# Fitting a helical minibinder to a chemotaxis protein

The surface this binder covers is a long, mostly helical stretch of a methyl-accepting chemotaxis protein from Actinoplanes. It is rich in leucine, methionine and valine, with polar and charged side chains scattered among them. The 74-residue minibinder lays two helices along it.

Target sequence: MDPMLLLLREQMSRKLAEVAGAMSATMEVLSATRTIAGDVRGTESLRAAIEELGTTRDQLLNQARALDAFAPTRA

Starting binder: LSGPDKEVKKSLEKLYEEFKKALLSDIKAAEDARELFKKSIGKKTYKKLDKFVKEFARDAKRFIKDLKELLDAV

Predicted starting complex, target first:
Amino acid sequence: MDPMLLLLREQMSRKLAEVAGAMSATMEVLSATRTIAGDVRGTESLRAAIEELGTTRDQLLNQARALDAFAPTRA
Amino acid sequence: LSGPDKEVKKSLEKLYEEFKKALLSDIKAAEDARELFKKSIGKKTYKKLDKFVKEFARDAKRFIKDLKELLDAV
């Protein structure tokens, strides 16, 4: 495999995991906001945003694992 | 590029486009949530939310740009 392609795959996998971590942190802040807001109108939109971020995060983690599995020959 | 390497590159380009689309959508969702609660959640909580949203957006856009440059170089 071309060394530049191998570098790209490694960088993409690492960055996907890093972004997923940032998404988890953002979801925690949104969840804390929902708790503070209580029965305020608009909490449904906040709930939807948290759910959307969670779906994307899970998808990114699955893609990162797929990239790792595609290169099984590690030194 | 060899035939197998060309297929790997195509797969990474497809993943990049899906990743970019998902991240841009998530940035908008976080920004919209921030705007809805700008006056409802107190100054301290808003500043914390705003900081996280801004940092996420900046990091995601930088990552997208860096990966595109690497894909174009290959």

All structures and outcomes here are computed predictions, so real binding may behave differently. Each step mutates the template, meaning the best design so far, and is judged against it.

## Step 1: L71->V

L71->V, late in helix 2, is predicted to diminish binding, so the template stays. Binder L71 rests against target L8, whereas the valine variant cannot be placed reliably. Valine is shorter and less comfortable in a helix, and either could matter.

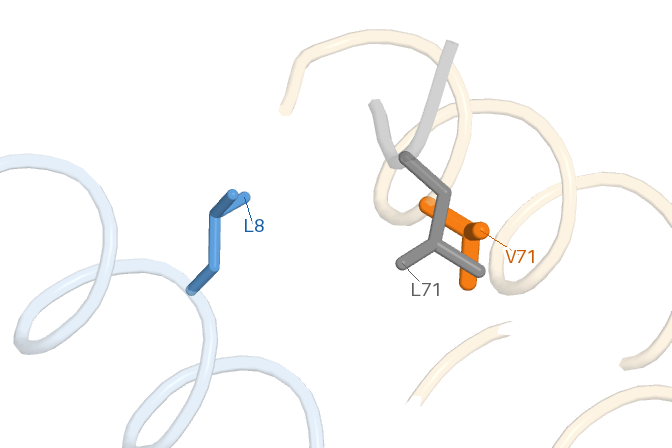
L71->V beside target L8, with the old side chain in gray, the new one in orange and the target in blue. Throughout, dashed lines are the polar contacts of just the one model drawn; the description keeps to bonds found in a majority of the models.

## Step 2: L70->I

Next door, L70->I is predicted to destabilize the complex and is dropped. Binder L70 also meets target L8, and the variant has no dependable binding arrangement. Isoleucine is just as large and hydrophobic, which suggests that branching near the backbone suits this spot poorly.

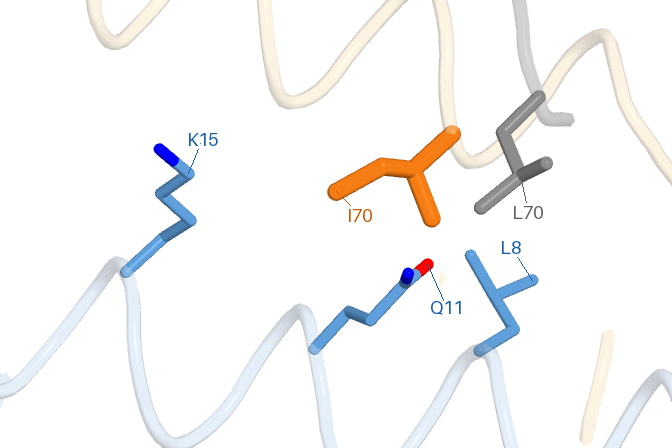
L70->I with target L8, Q11 and K15.

## Step 3: F19->Y + F56->W + V74->D

Predicted binding diminishes with F19->Y + F56->W + V74->D, and none is kept. In the template, F19 in helix 1 touches target L16, V19 and L60, F56 in helix 2 touches M23, and terminal V74 covers M4 and L5. The variant's placement is uncertain. A hydroxyl, a larger ring or a charge could each upset these nonpolar contacts.

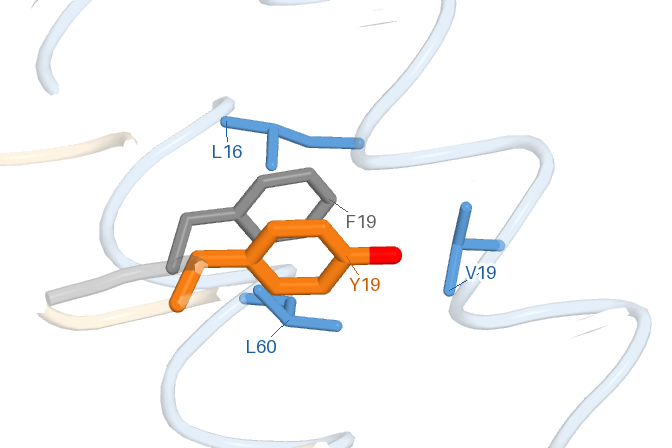
F19->Y with target L16, V19 and L60.

## Step 4: L15->M + L49->F + F52->H

L15->M + L49->F + F52->H leaves predicted binding about the same, and the template stands. In helix 1, M15 retains leucine's contacts with target M12, Q63 and L67. In helix 2, H52 stays on target V29, while F49 trades V29 for L30, T33 and L46. Binder E18 also gains a hydrogen bond to target Q63, yet the rearrangement brings no net benefit.

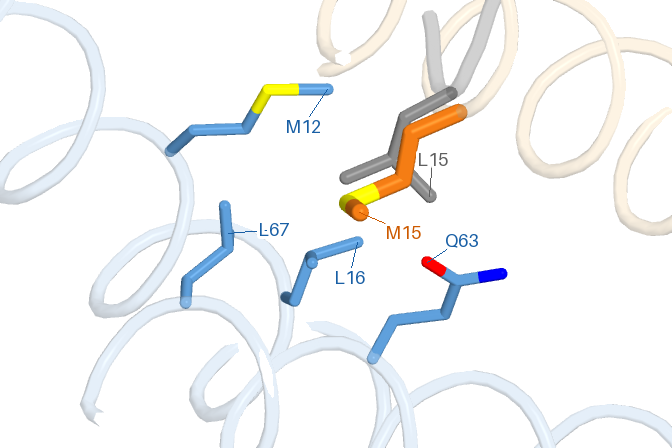
L15->M among target M12, L16, Q63 and L67.

## Step 5: V74->L

At the binder's C-terminus, V74->L is predicted to destabilize the complex, so valine stays. It lies against target M4 and L5, while the leucine variant yields no trustworthy placement. Being hydrophobic is apparently not enough here, and size or shape may count too.

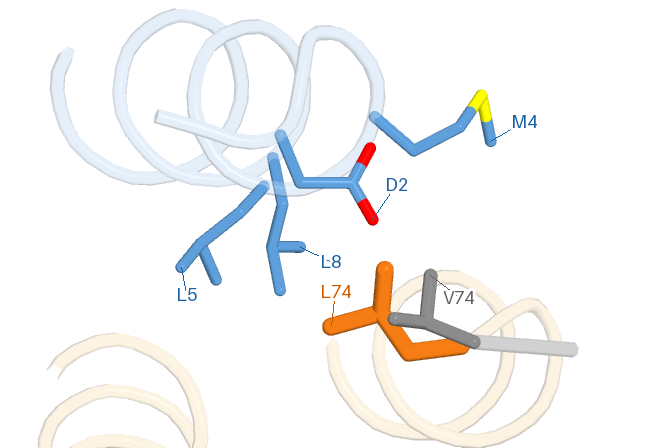
V74->L near target D2, M4, L5 and L8.

## Step 6: F63->W

With F63->W in helix 2, predicted stability is essentially unchanged, and phenylalanine remains. The larger ring keeps the contact with target K15 and extends to E18 and V19. Touching more of the target does not automatically make a better design.

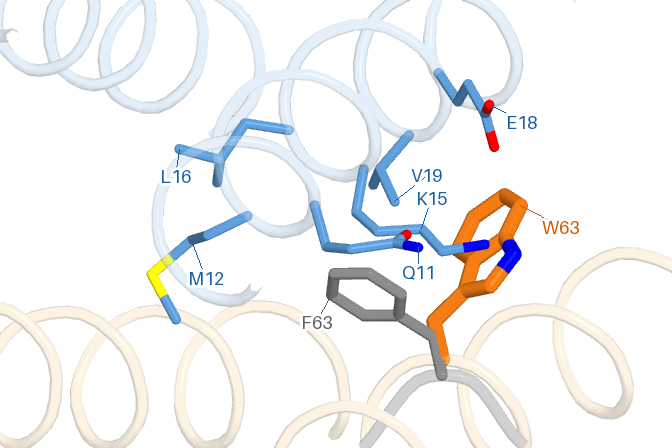
F63->W with target residues including K15, E18 and V19.

## Step 7: D59->I

D59->I, in helix 2, is predicted to boost binding greatly and enters the template. The aspartate has no consistent partner, whereas isoleucine settles against target E18 and V19. The likely benefit is twofold: a negative charge near target E18 disappears, and a nonpolar side chain covers V19. Elsewhere, binder F19 picks up target Q59 and Q63.

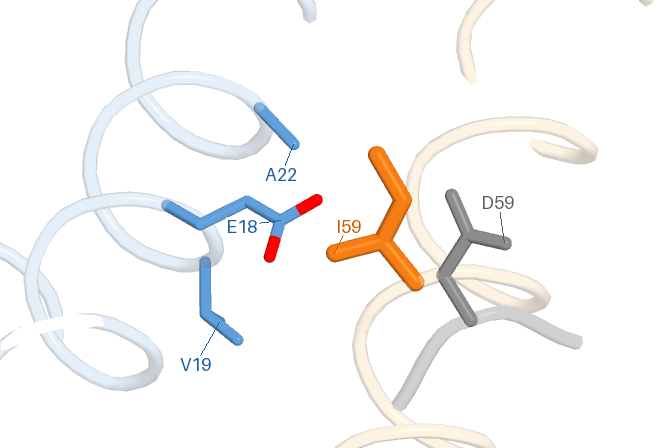
D59->I facing target E18, V19 and A22.

## Step 8: A29->W

A29->W, in helix 1, is predicted to destabilize the complex severely and is discarded. Alanine only grazes target A49 and E52, which might look like room to grow. The tryptophan variant has no reliable fit, however, suggesting that the gap is too tight for so large a ring.

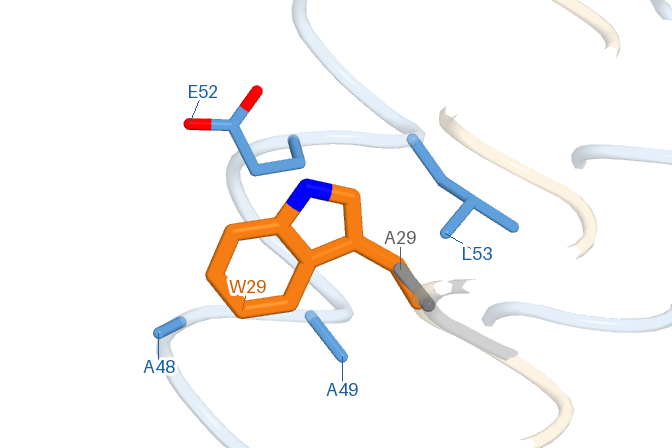
A29->W opposite target A48, A49, E52 and L53.

## Step 9: L67->I

A large predicted boost in binding follows L67->I, which is carried forward. In helix 2, leucine contacts target Q11, M12 and K15, while isoleucine contacts L8, Q11 and M12. Binder F63 also gains target M12. Better nesting among nonpolar side chains is plausible, though these modest shifts hardly explain the size of the effect. Compare position 70, where the same swap is unfavorable.

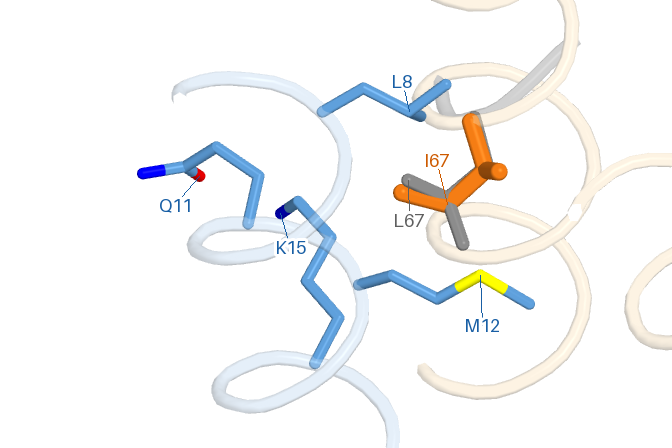
L67->I with target L8, Q11, M12 and K15.

## Step 10: F37->V

F37->V, late in helix 1, is predicted to stabilize the complex and joins the template. Phenylalanine spreads over target A37, V40, G42, T43 and L46, in and around a loop, whereas valine touches just T33. Binder I41 shifts from target T33 to A37, and binder T45 from I36 to T33. The smaller side chain may let this end of the binder settle more comfortably.

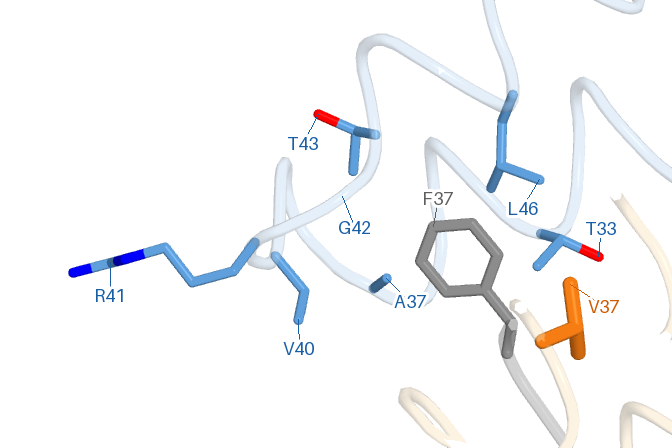
F37->V with target residues including T33, A37, V40 and L46.

## Step 11: D5->K + Y16->F + I67->L

Together, D5->K + Y16->F + I67->L are predicted to diminish binding sharply, and the template is retained. Early in helix 1, D5 touches target M1 and L5 and hydrogen-bonds to the backbone of D2. Lysine holds none of these, and binder L1 and V8 lose contacts nearby. Binder Y16 only brushes target M12, and F16 has no regular partner. At position 67, leucine keeps target M12 but loses Q11 and K15. Undoing step 9 probably contributes, and the loosened N-terminus may too.

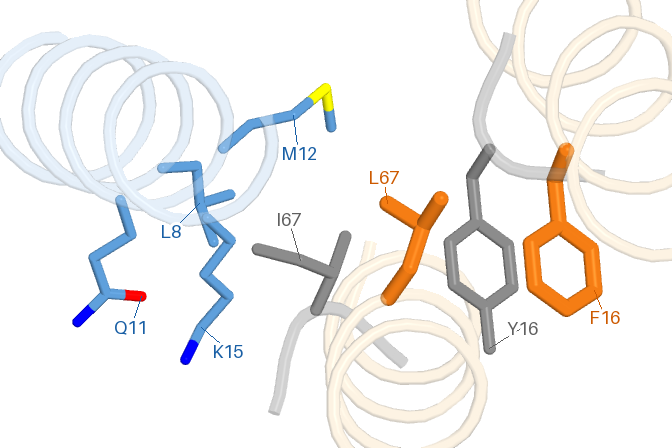
I67->L and Y16->F with target L8, Q11, M12 and K15.

## Step 12: F19->V

F19->V makes little difference to predicted binding and is not adopted. Valine still reaches target L16 and L60 from helix 1 but gives up Q59 and Q63. The ring's contacts with those glutamines seem dispensable.

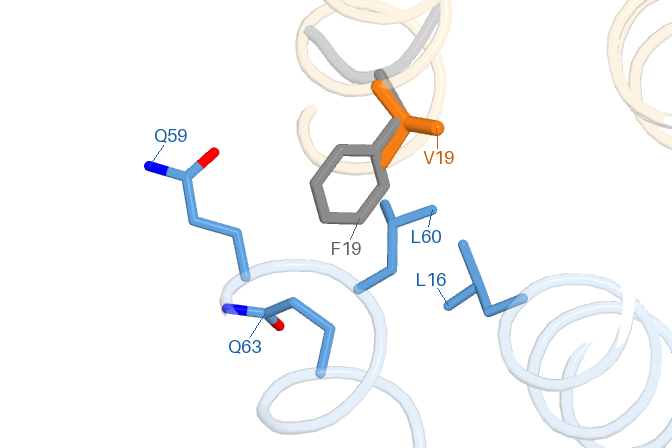
F19->V with target L16, Q59, L60 and Q63.

## Step 13: V8->E + L15->Q + L36->D

V8->E + L15->Q + L36->D, all in helix 1, is predicted to stabilize the complex and becomes the template. Binder E8 keeps valine's contact with target L5, loses M1 and forms a salt bridge with R9. Q15 gives up target M12 but adds a hydrogen bond to Q63. D36 exchanges a contact with target G42 for a hydrogen bond to S45. Each new polar side chain finds a polar partner, which may explain the gain, although none is tested alone.

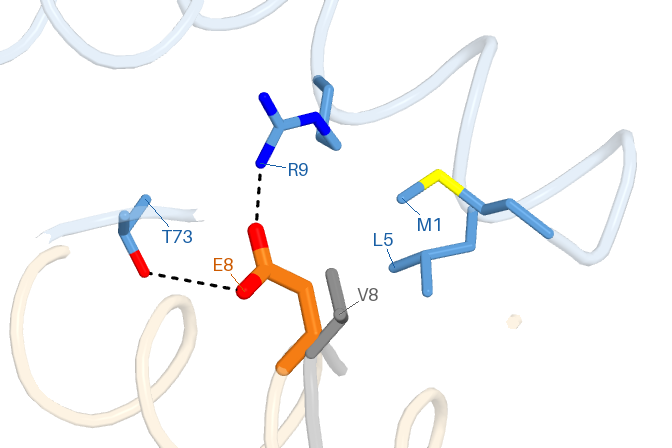
V8->E with target M1, L5, R9 and T73.

## Step 14: L71->R

Predicted stability holds level with L71->R, so leucine stays. Arginine only skims target L8, where leucine sits firmly, while binder L12 gains target R9 and L67. Close packing at position 71 thus seems optional in this template. The contrast with step 1 could reflect arginine's greater ease in a helix, or a sturdier interface elsewhere.

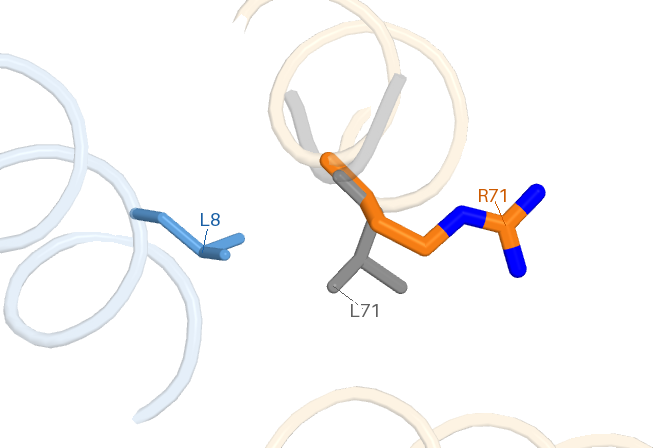
L71->R beside target L8.

## Step 15: D26->T + D36->Y + I67->M

D26->T + D36->Y + I67->M is predicted to diminish binding and is left behind. In helix 1, T26 replaces a like-charge approach to target E52 with hydrogen bonding and still bonds to T56. Y36 swaps the hydrogen bond to target S45 for one to the G42 backbone. In helix 2, M67 reaches target L8 and K15 as well as M12. Binder A33 and V37 lose some packing, but the contacts do not clearly explain the decline.

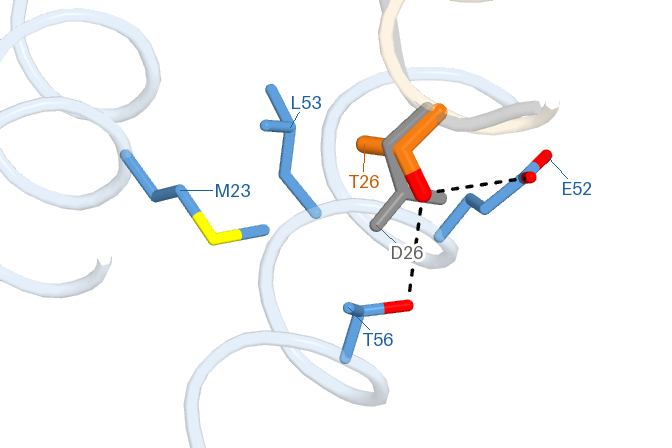
D26->T with target M23, E52, L53 and T56.

## Step 16: F19->N

F19->N is predicted to leave binding roughly unaltered, and the template keeps phenylalanine. Asparagine retains target L60 but sheds the ring's other packing, including M12 and L16. It hydrogen-bonds to target Q63 while binder Q15 loses that bond, so one partner seems simply to replace another.

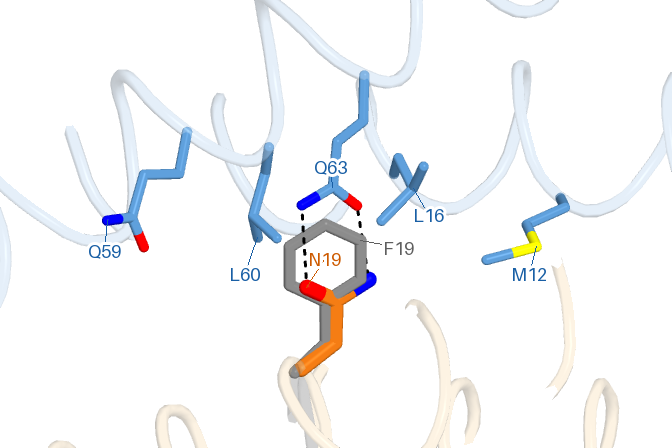
F19->N among target M12, L16, Q59, L60 and Q63.

## What this target wants from a binder

The best design is the template from step 13, predicted to bind far better than the start. It carries V8->E + L15->Q + L36->D + F37->V + D59->I + L67->I.

Final binder: LSGPDKEEKKSLEKQYEEFKKALLSDIKAAEDAREDVKKSIGKKTYKKLDKFVKEFARIAKRFIKDIKELLDAV

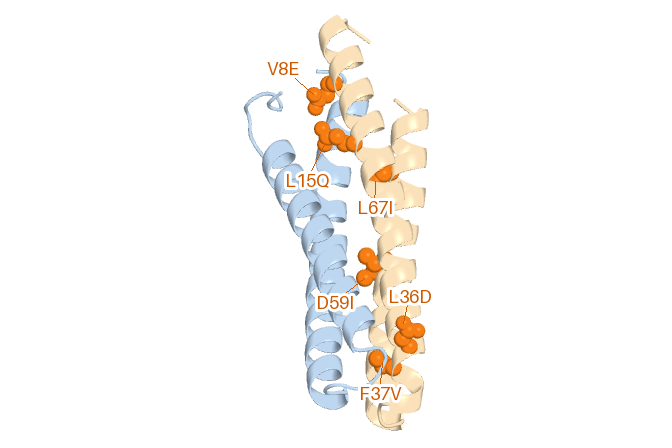
The final complex, with the target in pale blue, the binder in pale orange and side chains that differ from the start as orange spheres.

The predictions favor a well-fitted hydrophobic face on helix 2. The clearest preferences are isoleucine at binder position 59, against target E18, V19 and A22, and isoleucine at 67, against M12. Binder L49, F52, F56, F63, L70 and terminal V74 extend that face.

On helix 1, they favor compact side chains at 29 and 37, and polar ones where partners are available. Binder E8, Q15 and D36 are supported as a group, pairing with target R9, Q63 and S45, while D5 holds the backbone of target D2. Position 19 accepts phenylalanine, valine or asparagine about equally.

They argue against aspartate at 59, large aromatics at 29 and 37, and leucine at 67. In the starting binder, isoleucine at 70, valine at 71 and leucine at 74 are also disfavored. Across this modelled surface, local shape and matched polarity appear to matter more than how much of the target a side chain touches.